# Mutating a nanobody against a stress-response A/B barrel protein

The target was a stress-response A/B barrel domain-containing protein from Burkholderiales.

Target sequence, possibly one domain of the protein: MIKHIAMWRLKLDEGETRESAFAAIRSAIAAQRGRIPGLLESEAGLNFSTSSKALDVAVYTVFTDREALAAYHAHPVHMETRAKVDRYLSAGCMVDYEIG

Starting nanobody, numbered sequentially along the chain: DVQLVESGGGLVQPGGSLRLSCAASGRTFSGSTTGWFRQAPGKEREFVVAILSSGSTVDAVSLEGRFTISRDNAKNTVYLQINSLRPEDTAVYYCASYFFPDDDPSSPGEGEFYWGQGTLVTVSS

Predicted structure:
């Protein structure tokens, strides 16, 4: 199984809060449910830590194999998700690793 | 510095056709997933059609095949052909692209997502 973890800082416009931006991100991630072959689990989390090293949000996904992860990035549903959330996202990082 | 620039919008009669263009600089469309979105006044931006790096296309089912995406790799340009235009097609049309690491969809890692500025299509008599 493949774990894909992406983390970002939020970019907030006037009148937005971390909570309102996260709600939109969580909703967009949830909308992928059942639409992407080989995507086993997905989760979005808002960071409660105040460290200068803390990013704002994480998206945790689990895939059957590396081929499924590659297909996810190329999938039109993933493009729809990115279209909804990209305006909230800035500096990001990611980790991909295999279990078992 | 990546830029996507749409062109070809304008005023058109119902039943007419338009071809929109999206030219990229800084990255190449041949190794990306590229799509068209639109936003009508007072509505949320919605998906229209996409072309994958493989050349396969996916469109929104509700649009009944009136929207055709294509890619010219030599010109680094993606097109949207809109046929049988209707007043409800009036919107700002946006090009968007997800560029894979090293312009290779099999490359590991997170890609980069970019929007164009949009081009207005008005369908009215």
């Amino acid at each position: 199984m493949i774990k894909h973890i992406a983390m970002w800082r939020l970019k907030l416009d006037e009148g937005e809060t971390r909570e309102s931006a996260f709600a939109a991100i969580r909703s967009a991630i949830a909308a992928q449910r059942g639409r992407i072959p080989g995507l086993l689990e997905s989760e979005a989390g808002l960071n409660f830590s105040t460290s200068s090293k803390a990013l704002d949000v994480a998206v945790y996904t689990v895939f059957t194999d590396r081929e499924a992860l590659a297909a996810y990035h190329a999938h039109p549903v993933h493009m729809e998700t990115r279209a909804k959330v990209d305006r909230y996202l800035s500096a990001g990082c990611m980790v991909d690793y295999e279990i078992g | 510095d990546v830029q996507l620039v749409e062109s070809g919008g304008g005023l058109v009669q119902p039943g007419g056709s338009l071809r929109l263009s999206c030219a990229a600089s800084g990255r190449t469309f041949s190794g990306s997933t590229t799509g068209w979105f639109r936003q009508a006044p007072g509505k949320e931006r919605e998906f229209v059609v996409a072309i994958l790096s493989s050349g396969s296309t996916v469109d929104a089912v509700s649009l009944e095949g009136r929207f055709t995406i294509s890619r010219d790799n030599a010109k680094n340009t993606v097109y949207l052909q809109i046929n049988s235009l209707r007043p409800e097609d009036t919107a700002v049309y946006y090009c968007a692209s997800y560029f894979f690491p090293d312009d290779d969809p099999s490359s590991p890692g997170e890609g980069e997502f970019y929007w164009g500025q949009g081009t207005l299509v008005t369908v009215s008599s």

None of these binders was made or assayed, so every structure and binding effect is a prediction.

Step 1. The binder's CDR3 mutations Ser97→Asn, Tyr98→Ser and Glu110→Lys greatly reduced predicted binding, leaving no reliable pose. Tyr98 had rested against the target's His73, His78 and Arg82, while Glu110 had hydrogen-bonded to His4, touched Met94 and formed a salt bridge with Arg82. Lost aromatic surface and a reversed charge near that arginine were both plausible causes.

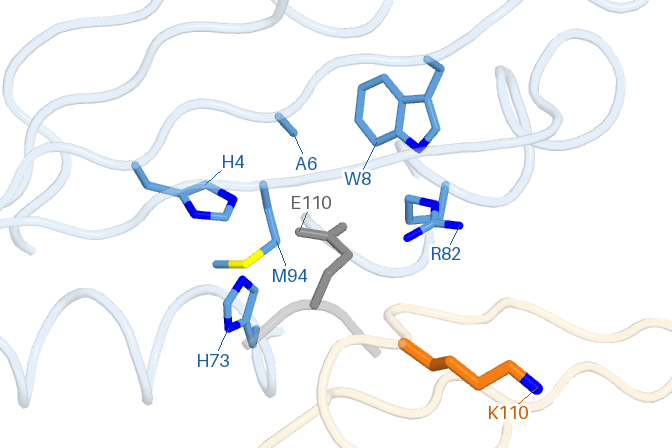
Glu110→Lys overlaid on the earlier pose near target His4, Arg82 and Met94, with the old side chain gray, the new one orange and target residues blue. Each close-up shows one of several predicted models, with close polar atoms joined by dashes; some don't hold up in repeat predictions, and the text doesn't count them.

Step 2. With Gly35→Glu in CDR1 and Ser97→Thr and Phe113→Trp in CDR3, the modelled interface deteriorated sharply and the binder could not be placed with confidence. Phe113 had covered the target's helical Met79, Arg82, Ala83 and Asp86, and the other two residues had grazed Met79. All three replacements were larger, suggesting crowding.

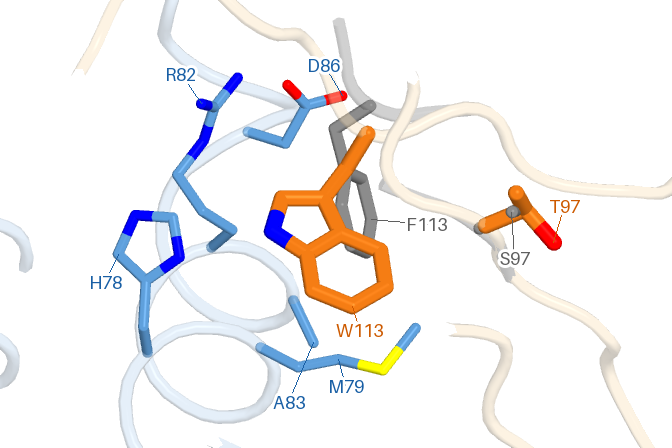
Phe113→Trp and Ser97→Thr overlaid on the earlier pose, beside target Met79, Arg82, Ala83 and Asp86.

Step 3. Leu52→Thr in CDR2, with Tyr98→Glu and Phe100→Tyr in CDR3, reduced predicted binding. Thr52 stayed against the target's Pro76, and Tyr100 hydrogen-bonded to His73 but left Ala74. Glu98 hydrogen-bonded to target His78 and formed a salt bridge with Arg82, while the binder's Glu110 lost its own. The new polar contacts apparently did not repay what was lost.

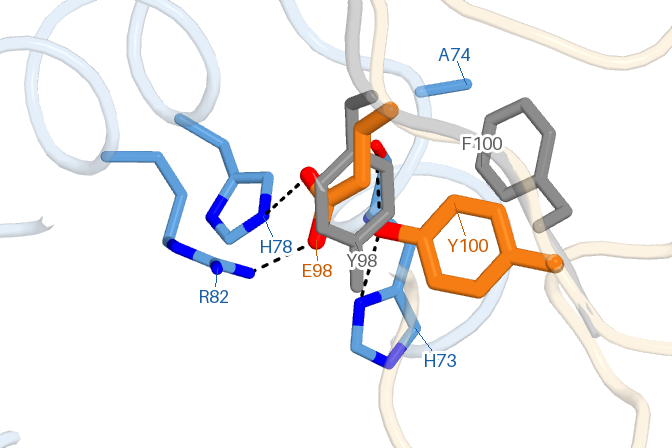
Tyr98→Glu and Phe100→Tyr with target His73, Ala74, His78 and Arg82.

Step 4. After the CDR3 mutations Phe100→Asn, Pro105→Leu and Phe113→Arg, predicted binding fell steeply and no dependable pose remained. Phe100 had lain on the target's His73 and Ala74, whereas Pro105 had only brushed Ala70. Losing both aromatic rings probably mattered, and Arg113 would have put positive charge beside target Arg82.

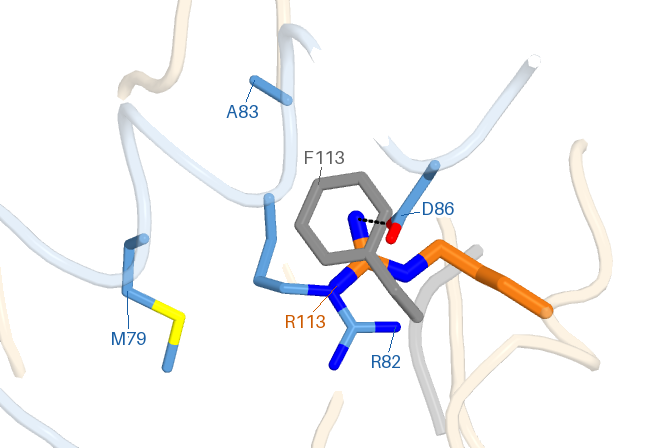
Phe113→Arg with target Met79, Arg82, Ala83 and Asp86.

Step 5. Gly35→Arg, Ala96→Met and Glu110→Tyr made the modelled interface much worse, with no trustworthy placement. The first two put long side chains where small ones had skimmed the target's Met79, and the third removed the carboxylate that had engaged His4 and Arg82. Their effects could not be separated.

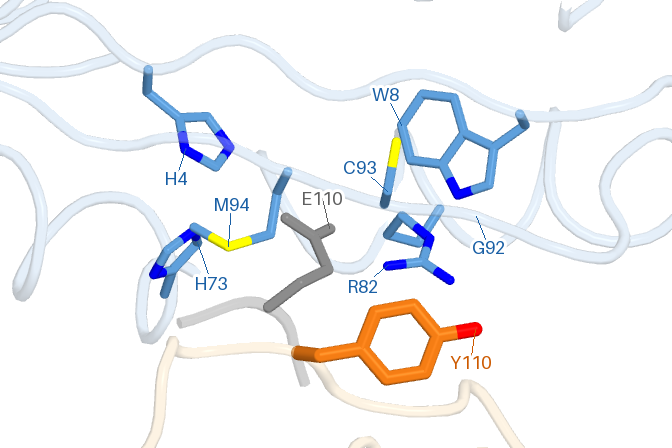
Glu110→Tyr overlaid on the earlier pose, near target His4, Trp8, Arg82 and Met94.

Step 6. Thr33→Phe alone, in CDR1, greatly reduced predicted binding and left the pose unresolved. Threonine had hydrogen-bonded to the backbone of the target's Ala74. Phenylalanine lacked the hydroxyl and was probably too bulky for so close an approach.

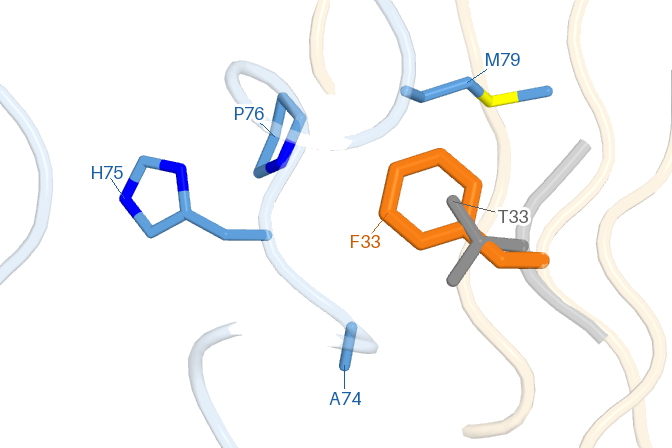
Thr33→Phe with target Ala74, His75, Pro76 and Met79.

Step 7. The modelled interface deteriorated with Phe100→Pro, and the pose became uncertain. Proline could hardly replace the aromatic surface against the target's His73 and Ala74, and it may also have distorted CDR3.

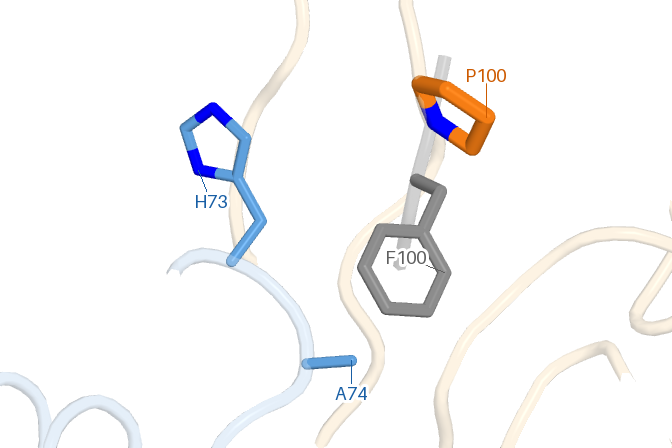
Phe100→Pro with target His73 and Ala74.

Step 8. Val58→Tyr in CDR2 improved predicted binding and was carried forward in the best design so far. Both residues contacted the target's Pro76, so the contacts alone did not explain the gain. A flat aromatic ring may have covered the proline better than valine's short branches.

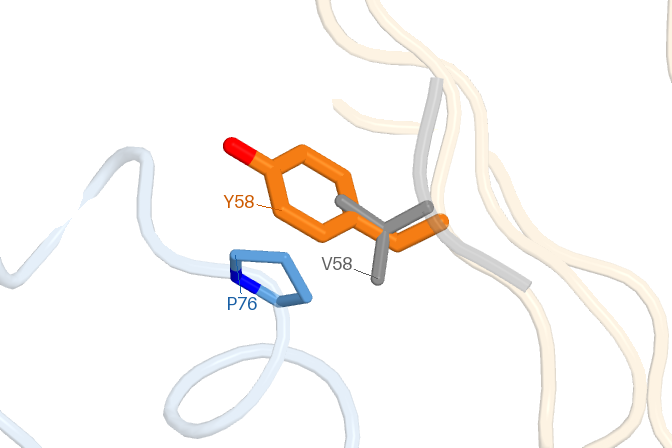
Val58→Tyr with target Pro76.

Step 9. Ser97→Arg, Gly109→Ala and Gly111→Pro, all in CDR3, cut predicted binding severely, and no credible pose emerged. Gly109 had lightly touched the target's His73, Met94 and Asp96, and Gly111 had grazed Arg82. The loop may have needed these glycines' flexibility, or arginine may not have fitted near target Met79.

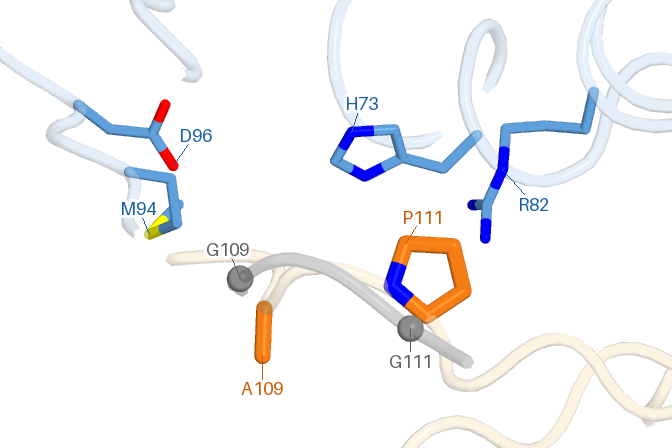
Gly109→Ala and Gly111→Pro with target His73, Arg82, Met94 and Asp96.

Step 10. Phe113→Tyr reduced predicted binding. Tyrosine gained hydrogen bonds to the target's His73 backbone and His78 but lost Ala83 and Asp86. The binder's Tyr98 also lost target His78 and Arg82, and Phe100 lost target His73. Satisfying the added hydroxyl seemed to disturb the surrounding aromatic packing.

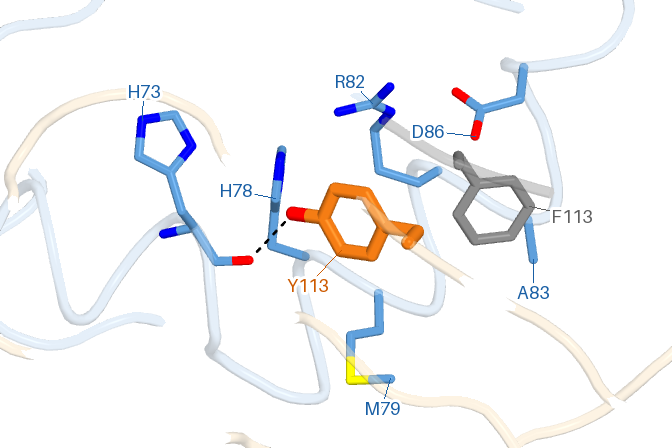
Phe113→Tyr with target His73, His78, Met79, Arg82, Ala83 and Asp86.

Step 11. With Tyr58→Ile, Phe100→His and Phe113→Met, the modelled interface deteriorated markedly. Ile58 still met the target's Pro76, but His100 no longer reached Ala74, and Met113 gave up Ala83 and Asp86. A new hydrogen bond from the binder's Gly111 backbone to target Arg82 apparently could not offset the thinner packing.

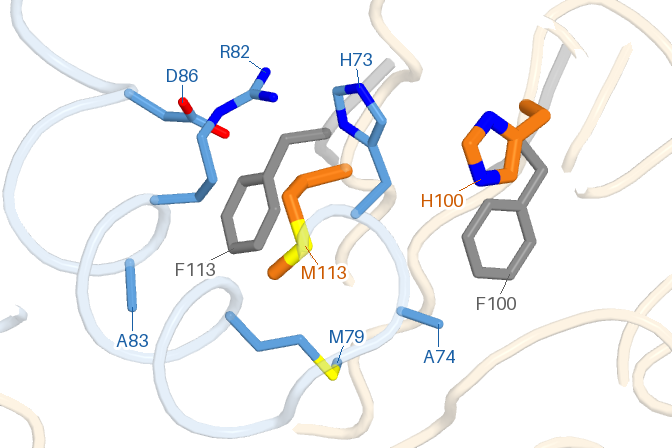
Phe113→Met and Phe100→His with target His73, Ala74, Met79, Arg82, Ala83 and Asp86.

Step 12. Gly111→Glu by itself caused a large drop in predicted binding, with no convincing pose. The glycine's faint contact with the target's Arg82 did not account for this. The position may have required glycine's backbone freedom, or the new acid may have been repelled by target Asp86.

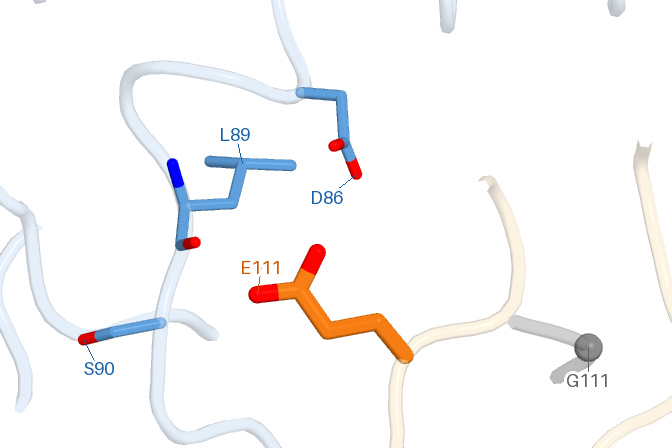
Gly111→Glu overlaid on the earlier pose, near target Asp86, Leu89 and Ser90.

Step 13. Under Tyr98→Trp, Phe100→Gly and Pro105→Ile, the modelled interface deteriorated badly and the binder's placement was unreliable. Glycine removed the ring that had covered the target's His73 and Ala74, while tryptophan added bulk near His78 and Arg82. Either could have contributed, as could the altered loop backbone.

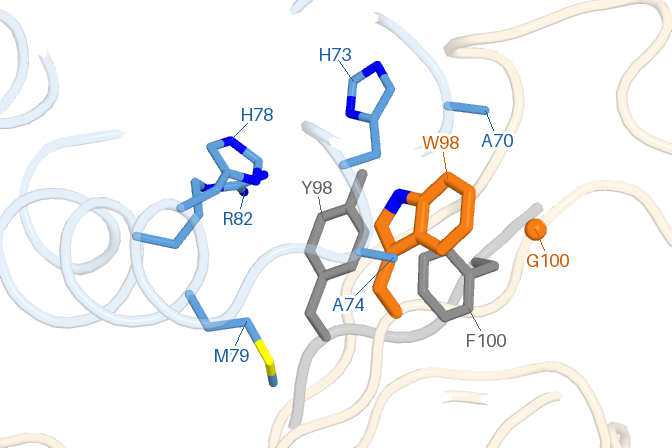
Tyr98→Trp and Phe100→Gly with target His73, Ala74, His78, Met79 and Arg82.

Step 14. Leu52→Met, Ser107→Asn and Glu110→Trp improved the modelled interface, and all three joined Tyr58 in the best design so far. Met52 stayed on the target's Pro76, and Asn107 just reached Ala70. Trp110 gave up glutamate's hydrogen bond and salt bridge and spread across target His4, Ala6, Trp8, Gly92, Cys93 and Met94. A broad ring plausibly suited this largely nonpolar strand surface, though the mutation was not isolated. The binder's Ala50 and Tyr58 also gained contacts with target Pro76 and His75, respectively, while Tyr98 and Phe100 lost some packing.

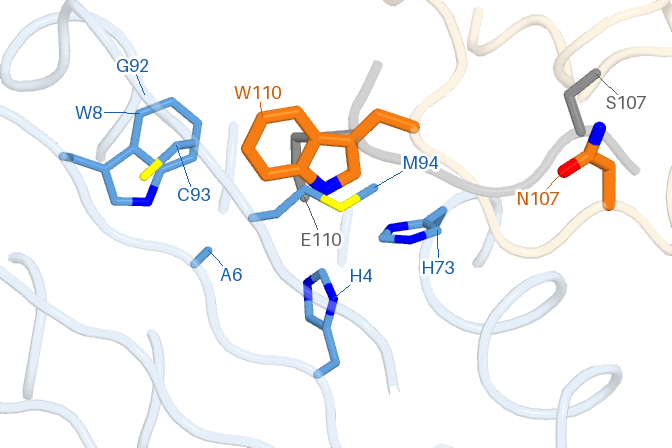
Glu110→Trp and Ser107→Asn with target His4, Ala6, Trp8, Gly92, Cys93 and Met94.

Step 15. Thr33→Ile, Tyr98→Gly and Ser106→Thr left predicted binding far weaker and the pose undetermined. Thr33 had by then nestled against the target's Ala74, Pro76 and Met79, and isoleucine, like phenylalanine earlier, could not keep its hydrogen bond. Gly98 also removed a side chain from target His73 and Ala74, so the cause remained ambiguous.

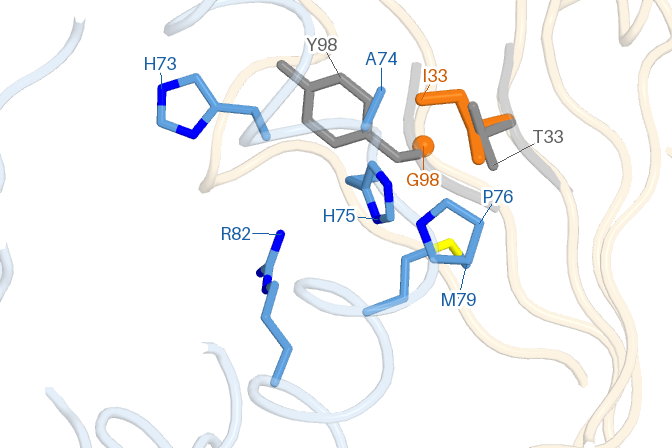
Thr33→Ile and Tyr98→Gly overlaid on the earlier pose, near target His73, Ala74, Pro76 and Met79.

Step 16. With Phe29→Leu in CDR1 and Tyr98→Leu and Ser106→Asp in CDR3, predicted binding was improved, and all three were kept. Neither Leu29 nor Asp106 made a lasting target contact. Leu98 lay against the target's Met79 and Arg82, whereas tyrosine had touched His73 and Ala74. The binder's Phe100 regained target His73, and its Asn107 and Gly111 backbone hydrogen-bonded to target Arg66 and Arg82, respectively, though some packing elsewhere was lost. The smaller nonpolar leucine may have let CDR3 settle, but it was not tried alone.

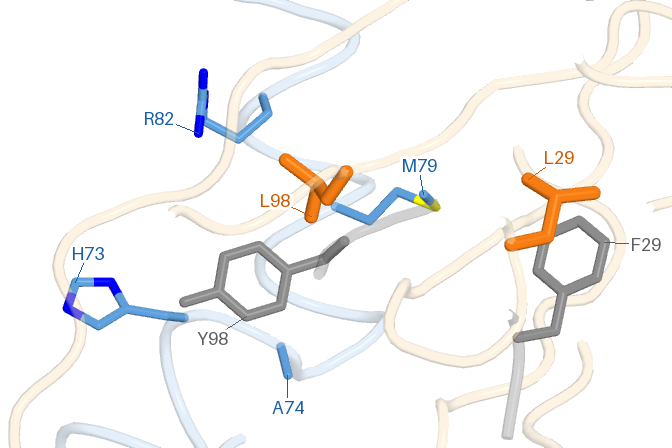
Tyr98→Leu and Phe29→Leu with target His73, Ala74, Met79 and Arg82.

Step 17. Pro108→Gly in CDR3 reduced predicted binding. Proline had sat against the target's Ala70, with its backbone hydrogen-bonded to His73. Glycine kept neither contact, and the binder's Asn107 lost its bond to target Arg66, suggesting that proline had held this stretch in shape.

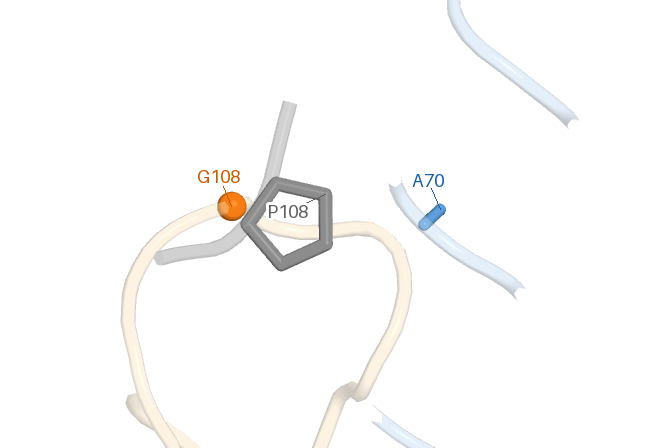
Pro108→Gly with target Ala70.

The best design overall came from step 16 and carried Phe29→Leu, Leu52→Met, Val58→Tyr, Tyr98→Leu, Ser106→Asp, Ser107→Asn and Glu110→Trp. Its predicted binding was greatly improved over the start, and its interface was modelled with confidence.

Final sequence: DVQLVESGGGLVQPGGSLRLSCAASGRTLSGSTTGWFRQAPGKEREFVVAIMSSGSTYDAVSLEGRFTISRDNAKNTVYLQINSLRPEDTAVYYCASLFFPDDDPDNPGWGEFYWGQGTLVTVSS

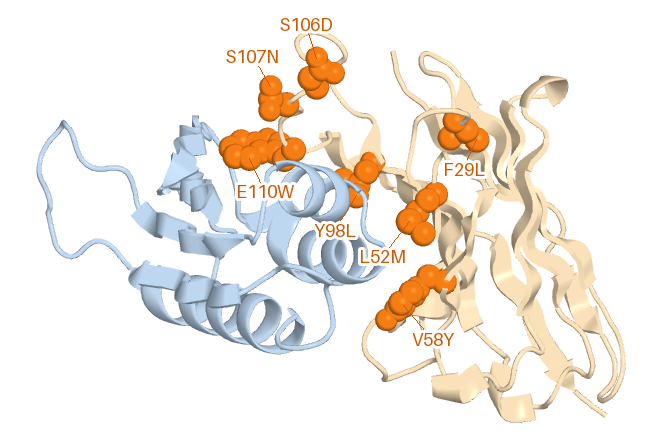
The final complex, with the target pale blue, the binder pale orange and side chains that differ from the start as orange spheres.

Against this target, the predictions favored nonpolar cover for the helical surface around Met79, Arg82 and Ala83, supplied by the binder's Phe113 and Leu98 and its framework residues Phe37, Phe47 and Trp115. They favored phenylalanine at binder position 100 against target His73 and Ala74, and tyrosine at binder position 58 on target Pro76, where it finally also touched His75 and Val77 and hydrogen-bonded to Arg35. The target's strand patch around Trp8 and Met94 appeared to suit tryptophan at binder position 110, although Trp110 and Leu98 each arrived with other mutations.

The predictions also favored keeping the binder's small, hydrogen-bonding Thr33, its rigid Pro108 and its flexible Gly111. They argued against trading aromatic packing for extra polar contacts, even by one hydroxyl at position 113. Less certainly, since these mutations came only in combinations, they argued against enlarging binder positions 35, 96 and 97 beside the target's Met79.